# Shaping a minibinder against a Shewanella DUF1285 protein

The starting design is a 63-residue, three-helix minibinder that lays its first helix across a largely hydrophobic face of a DUF1285 domain-containing protein from Shewanella.

Target: MTQIPDPNTQSANAMSQEGPPEAAAFAAMENMLKPAFCSEQPLFAIDEAGRWHYQGQPLPDKFARLFMGILRPDSGGWALVTPAERVKVTVARTPVVIVDFETAADQLILTCVLGSQYRVDKADISLMEEGVLISLPNLKTGSMSRACFYRYAELLLCDKD

Starting design: MDEREMRLLMILGEALKEEQKNGIVSYSREDVRDNLRELLRAQGFEVDEELIDIFVEYFARYQ

Predicted starting complex, target first:
């Protein structure tokens, strides 16, 4: 074995050689997460009012708004997308529930229950039998609370003068 | 180390990076630490500063 002679290289042969601390920690984190993602019930839920829960506990709106930013459609449902995994989110109605709006020229400024705002064109809002379906960025969908929907329907009637 | 805690921190980190990519907010390392602590406390986890240090480095390097 012609590669033997350097005592300082034997840590590579021990297969316990540590890389940078963050690399080893990242690998450990990824290994620890795999079984939980594949086999467990959903950890996140968005309820009928558009509010988030983690393991049955309400998430503060600040974090719900942040997590909304990585929410994407996944296999007929919804998931938080990270480099390591896709974390299922159970959504009772739509991920975004609009509770207020303002008109701004030919657009609407929508405010969701979490406090985020979305500027949409009127064409992004489709009337449904008992509400609306709203097309939002990053393939997300929205609906309106009952009170918000009645205000929106009333607005449409006034515009038909 | 709790797998639920670690998963939550990884998810928060990715959410913070997505916010930065959209150009709305720039998070300093201390901002990231504060967010990690706040979330852990809000969900009833013990705050592990060593784990937070590792996650801050992870999120500085990856999407």
């Amino acid at each position: 074995m012609t590669q033997i002679p350097d005592p300082n290289t034997q840590s590579a042969n021990a297969m316990s050689q540590e890389g940078p601390p963050e690399a080893a920690a990242f690998a450990a984190m990824e290994n620890m997460l795999k079984p939980a993602f594949c086999s467990e019930q959903p950890l996140f839920a968005i309820d009928e009012a558009g509010r988030w829960h983690y393991q049955g506990q309400p998430l503060p709106d600040k974090f719900a708004r942040l997590f909304m930013g990585i929410l994407r459609p996944d296999s007929g449902g919804w998931a938080l997308v990270t480099p390591a995994e896709r974390v299922k989110v159970t959504v009772a109605r739509t991920p975004v529930v609009i509770v207020d709006f303002e008109t701004a020229a030919d657009q609407l400024i929508l405010t969701c229950v979490l406090g985020s705002q979305y500027r949409v064109d009127k064409a992004d809002i489709s009337l449904m039998e008992e509400g609306v379906l709203i097309s939002l960025p990053n393939l997300k969908t929205g609906s309106m609370s009952r009170a918000c929907f009645y205000r929106y329907a009333e607005l449409l009637l006034c515009d038909k003068d | 180390m709790d797998e639920r805690e670690m998963r939550l921190l990884m998810i928060l980190g990715e959410a913070l990076k997505e916010e930065q990519k959209n150009g709305i907010v720039s998070y300093s390392r201390e901002d990231v630490r504060d967010n990690l602590r706040e979330l852990l406390r809000a969900q009833g986890f013990e705050v592990d500063e060593e784990l937070i240090d590792i996650f801050v480095e992870y999120f500085a390097r990856y999407q």

Binder Leu8, Ile11 and Leu12 gather around target Phe67, while binder Arg7 and Glu18 form salt bridges with target Glu85 and Arg72, respectively. Helix 2 covers target Lys62 and Phe63, and helix 3 meets target Phe26 and Met29. Every structure and outcome here is computed, with no affinity measured.

## 1. L12I/E18K

How does L12I/E18K compare with the start? It comes out far behind in the prediction, with no reliable placement. Binder Leu12 normally touches target Phe63 and Phe67, and binder Glu18 pairs with target Arg72. Altered branching could spoil the packing, or lysine could repel the arginine.

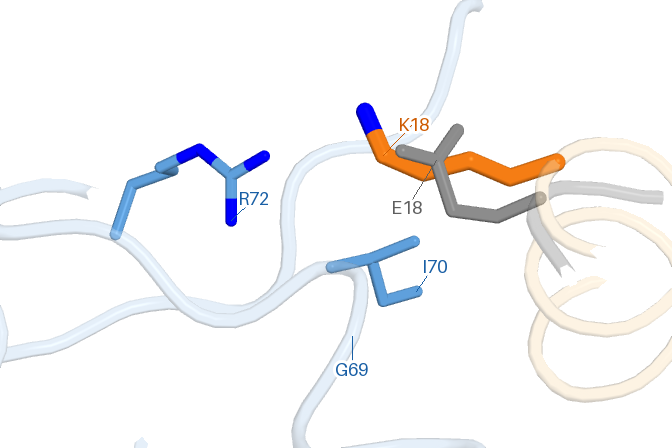
E18K is shown with the old side chain gray, the new one orange, and target Gly69, Ile70 and Arg72 blue. These views use one predicted model apiece and draw its polar contacts as dashes; the description keeps to bonds found in a majority of the models.

## 2. L12E/A15D/E38L

What about L12E/A15D/E38L? This variant also falls far behind, its position uncertain. Charges replace binder side chains lying against target Phe67, and burying charge is usually costly. Binder Leu38 also cannot keep the salt bridge to target Lys62.

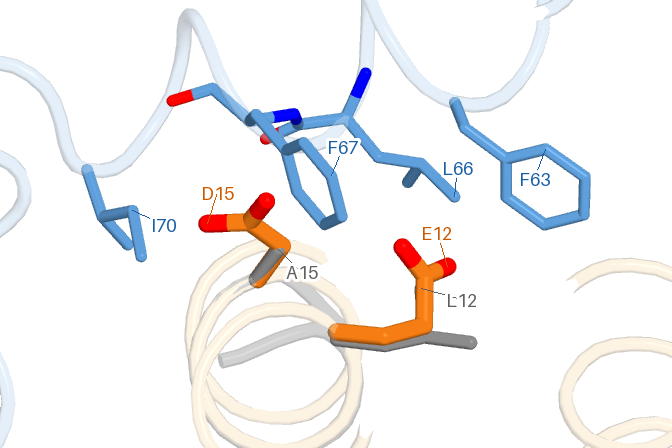
L12E and A15D are laid onto the earlier pose beside target Phe63, Leu66 and Phe67.

## 3. R4D

Where does R4D land? It comes out ahead and becomes the running best. Binder Asp4 keeps the backbone hydrogen bond to target Tyr54 and replaces packing against target Gln55 with a hydrogen bond. A short acceptor may suit this polar spot.

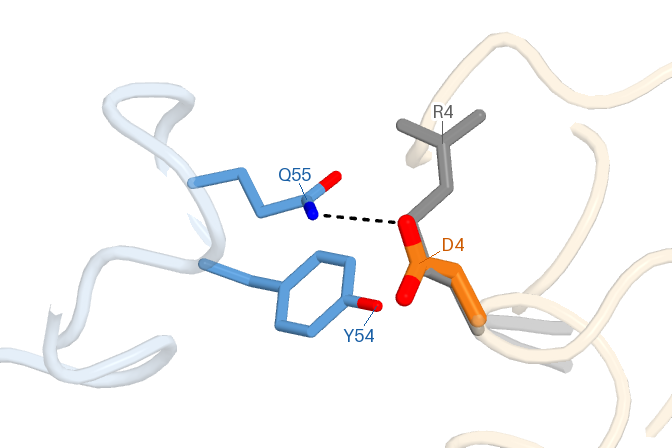
R4D appears beside target Tyr54 and Gln55.

## 4. Q43D

What does Q43D do? The prediction puts it behind. Binder Asp43 still touches target Tyr54 but loses target Leu59 and the hydrogen bond to the backbone of target Pro58. Shorter reach, combined with charge near nonpolar groups, may be responsible.

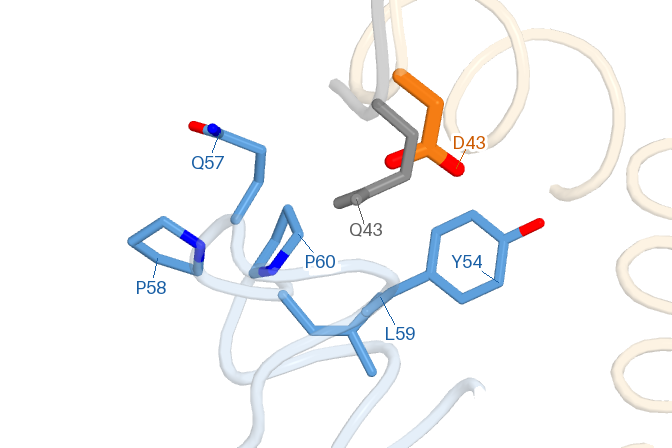
Q43D is drawn with target Tyr54, Pro58 and Leu59.

## 5. E14P/E19S/L39V

How does E14P/E19S/L39V fare? It finishes far behind, and the binder shifts. Binder Pro14 retains target Thr82 and Pro83, and binder Val39 retains target Phe63, but binder Ser19 only grazes target Leu66. Proline may distort helix 1, though its effect is not isolated.

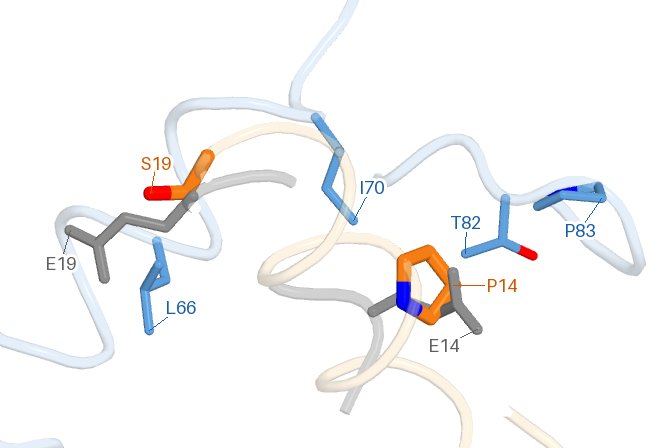
E14P and E19S appear with target Leu66, Ile70, Thr82 and Pro83.

## 6. E14K/E38L/F55Y

And E14K/E38L/F55Y? It trails far behind the running best. Binder Lys14 and Tyr55 keep their predecessors' partners, whereas binder Leu38 loses its packing and salt bridge with target Lys62. That loss is the likeliest suspect among the three changes.

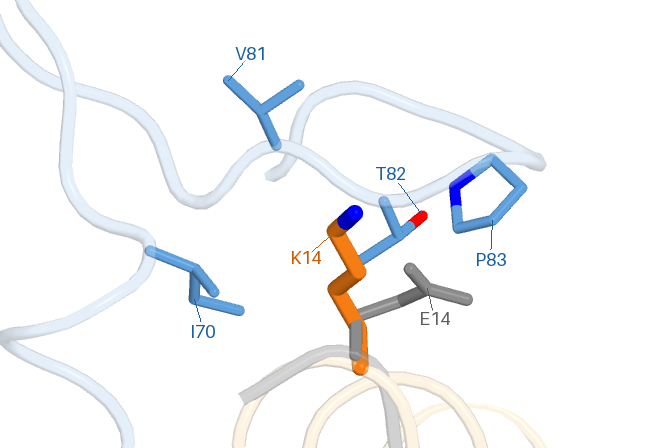
E14K is shown near target Ile70, Thr82 and Pro83.

## 7. A15S/S26T/I54F

What comes of A15S/S26T/I54F? It moves ahead in the prediction, and all three mutations carry forward. Binder Ser15 adds a hydrogen bond to the backbone of target Leu66. Binder Phe54 reaches target Ala25, Phe26 and Met29, where isoleucine meets only the methionine. Either the small hydroxyl or the broad ring could help; binder Thr26 makes no lasting contact.

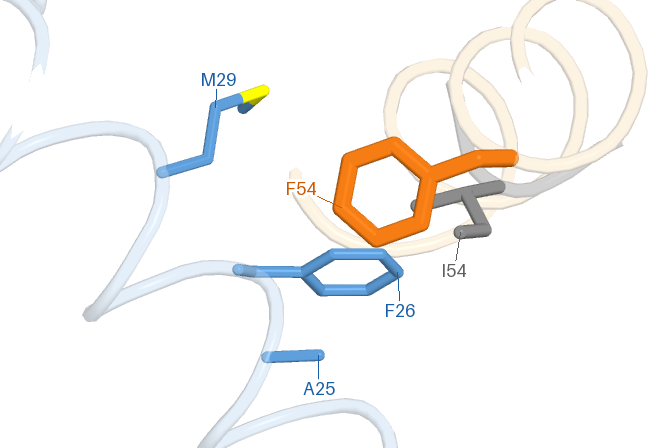
I54F appears with target Ala25, Phe26 and Met29.

## 8. E3D/L12N/E14Q

Where does E3D/L12N/E14Q finish? Far behind, without a dependable pose. Binder Glu3 is peripheral and binder Glu14 rests by target Thr82, but suspicion falls mainly on polar asparagine replacing binder Leu12 against two target phenylalanines.

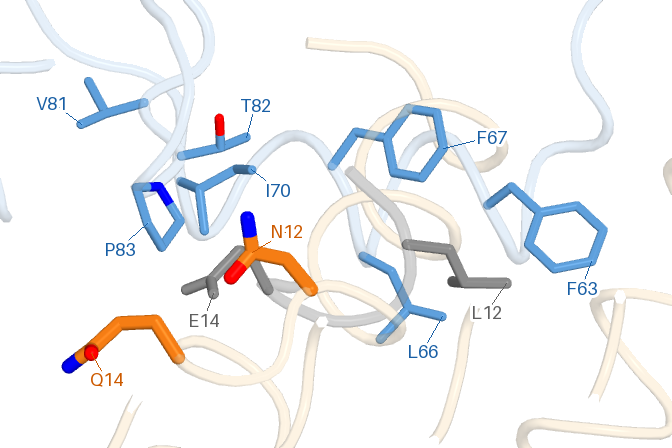
E14Q and L12N are laid onto the earlier pose near target Phe63, Phe67, Thr82 and Pro83.

## 9. G13A/N22S

What happens with G13A/N22S? It comes out ahead and is the new running best. Neither binder position steadily touches the target, before or after, and some contacts elsewhere disappear, so contacts do not explain the gain. Alanine may stabilize helix 1 better than flexible glycine.

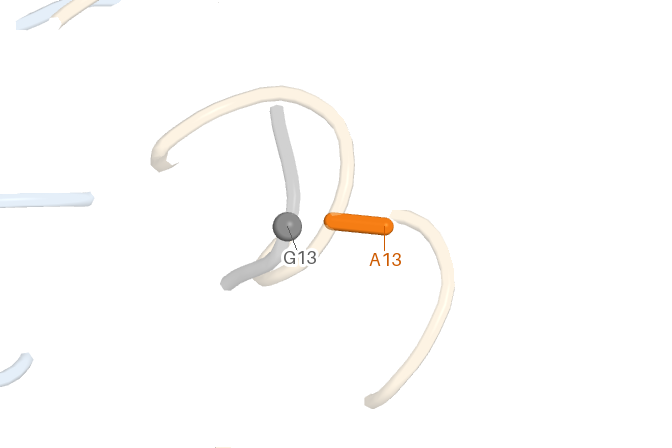
G13A is shown with no target residue close enough to draw.

## 10. E19D/Q43N/E57D

How about E19D/Q43N/E57D? It comes out about level and is not kept. Binder Asp19 still meets target Leu66, while binder Asn43 retains only target Tyr54. Binder Asp57 no longer sits near the like charge of target Glu22, perhaps offsetting that loss.

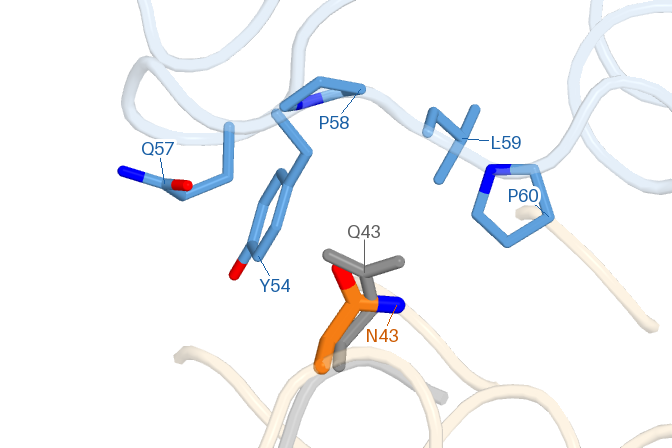
Q43N appears with target Tyr54, Pro58 and Leu59.

## 11. E14D/L39Y

What follows from E14D/L39Y? The prediction leaves it far behind and cannot place it reliably. Binder Glu14 normally meets target Thr82 and Pro83, and binder Leu39 meets target Phe63 and Phe67. Aspartate may weaken the helix, or tyrosine may crowd those rings.

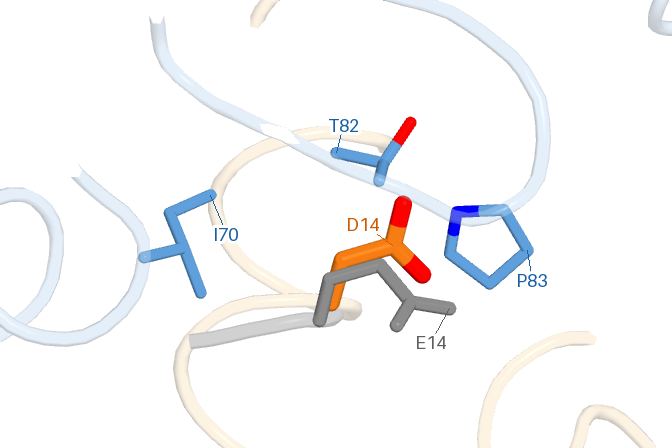
E14D is drawn beside target Ile70, Thr82 and Pro83.

## 12. R61M

Where does R61M stand? Roughly even, so the running best stays. Binder Arg61 only brushes target Glu22; methionine settles against target Phe26 instead, with no evident benefit.

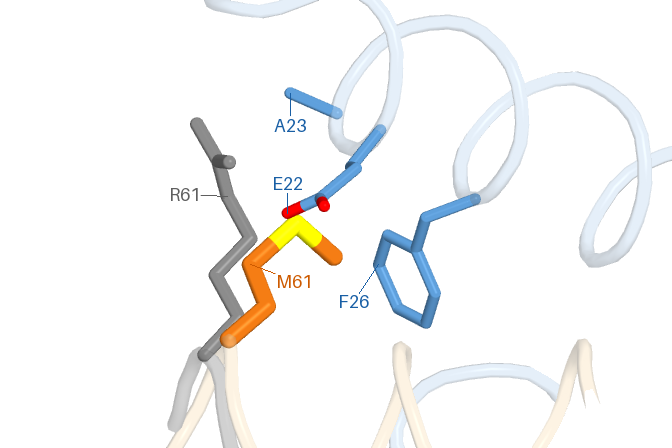
R61M appears near target Glu22, Ala23 and Phe26.

## 13. D4E/S15A

What does D4E/S15A bring? It essentially ties and is set aside. Binder Glu4 hydrogen-bonds to target Tyr54 and Gln55, which aspartate by now only skims. Binder Ala15 keeps its packing but loses the bond to target Leu66. The effects may cancel, or both may be small.

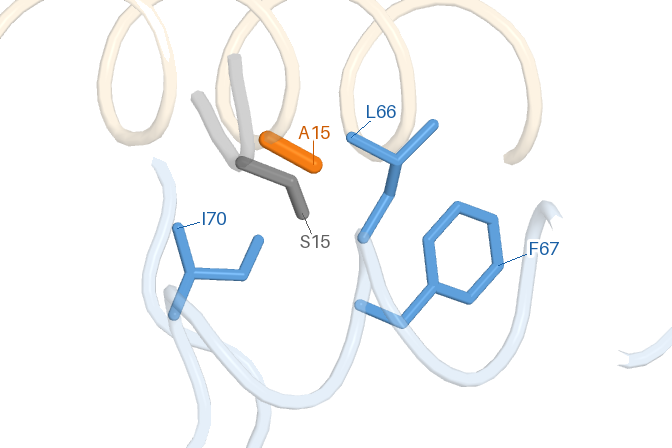
S15A is shown with target Leu66, Phe67 and Ile70.

## 14. M6R/R61E/Y62N

How does M6R/R61E/Y62N compare? It runs about level and is not adopted. The pose shifts: binder residue 6 leaves target Met29, Met32 and Leu33, and binder residues 61 and 62 also disengage. The contacts do not explain why this costs so little.

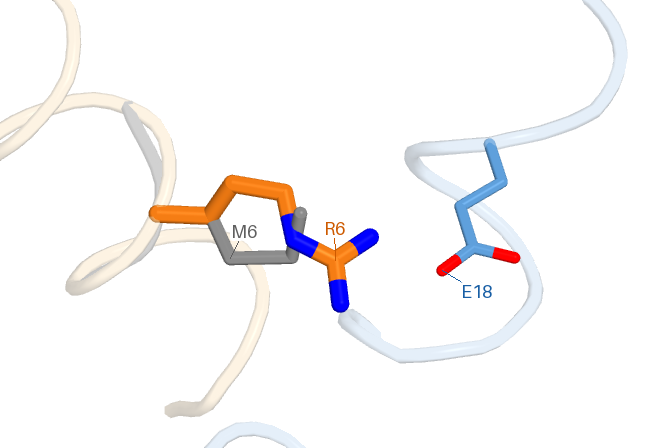
M6R is shown near target Glu18, with the old binder laid onto the new pose.

## 15. L16F/Y58F

And L16F/Y58F? This pair comes out behind. Binder Phe16 keeps contact with target Leu66, but binder Glu19 loses it, perhaps crowded by the ring. Binder Phe58 also gives up tyrosine's contact with target Phe26. Either mutation could be responsible.

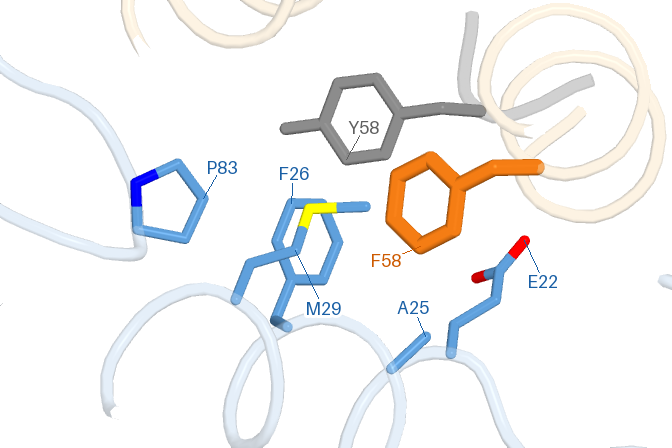
Y58F appears with target Ala25, Phe26 and Met29.

## 16. M1Y

What becomes of M1Y? The prediction is about unchanged, and methionine stays. Binder Tyr1 lies more fully against target Met32, but packing at this chain end seems to matter little.

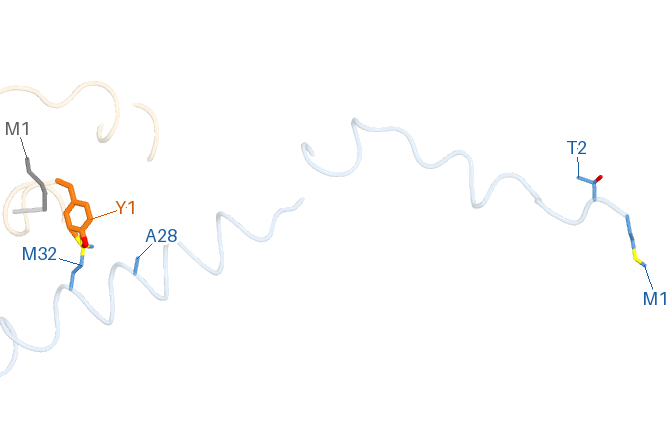
M1Y is drawn near target Ala28 and Met32.

## 17. E3Q/Q43A/Y62R

Where does E3Q/Q43A/Y62R end up? About even, leaving the running best in place. Binder Gln3 remains peripheral, binder Arg62 loses target Phe26, and binder Ala43 keeps only target Tyr54. Since variants with alanine or asparagine there hold level, aspartate's setback may owe more to charge than length.

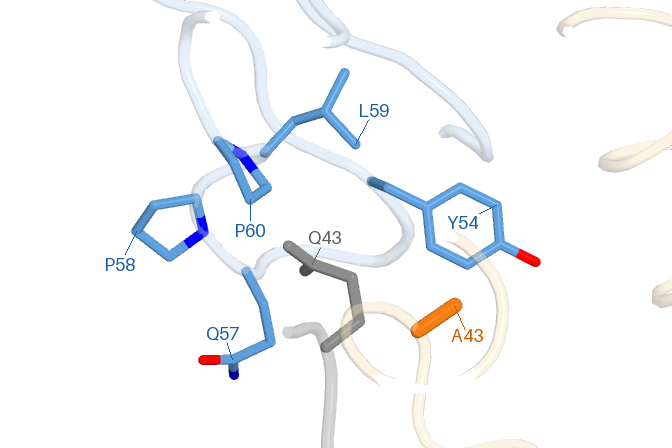
Q43A appears beside target Tyr54, Pro58 and Leu59.

## 18. M1T/D4Q/L12F

How does M1T/D4Q/L12F do? It lands far behind in the prediction. Binder Thr1 is detached, and binder Gln4 engages target Tyr54 and Gln55. Binder Phe12 adds contact with target Leu66, yet binder Ser15 loses its hydrogen bond there, suggesting that the larger ring disturbs how helix 1 sits.

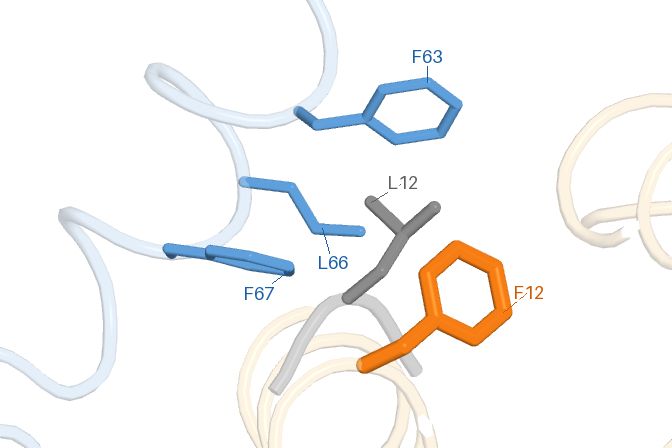
L12F is shown with target Phe63, Leu66 and Phe67.

## What the target wants

The best design is variant 9, carrying R4D/G13A/A15S/N22S/S26T/I54F. It comes out far ahead of the start, with a confidently predicted interface.

Final design: MDEDEMRLLMILAESLKEEQKSGIVTYSREDVRDNLRELLRAQGFEVDEELIDFFVEYFARYQ

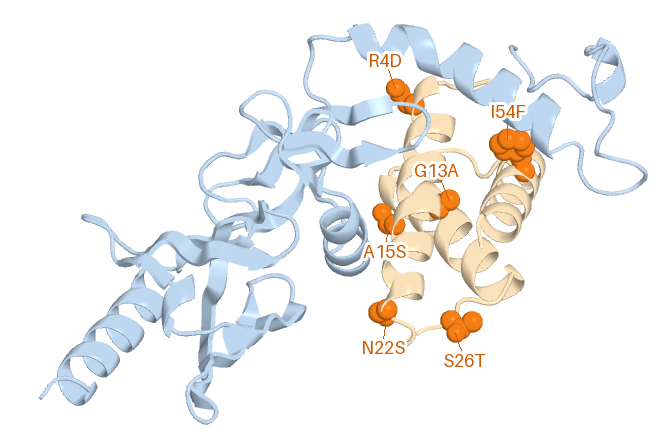
The final complex shows the target pale blue, the binder pale orange, and side chains differing from the start as orange spheres.

The predictions favor an aliphatic core of binder Leu8, Ile11, Leu12 and Leu39 against the target's aromatic face. Around it, binder Arg7, Glu18 and Glu38 pair with target Glu85, Arg72 and Lys62, and binder Glu14 rests by target Thr82. They also favor an acidic residue at binder position 4, the only gain isolated. Grouped mutations suggest helix-friendly alanine at binder position 13, a small uncharged residue at 15, and an aromatic ring at 54 facing target Phe26 and Met29.

The predictions discourage aspartate at binder position 43 and, on evidence from combined mutations, replacing binder Leu12, Glu14 or Leu39, or breaking the salt bridges of binder Glu18 and Glu38.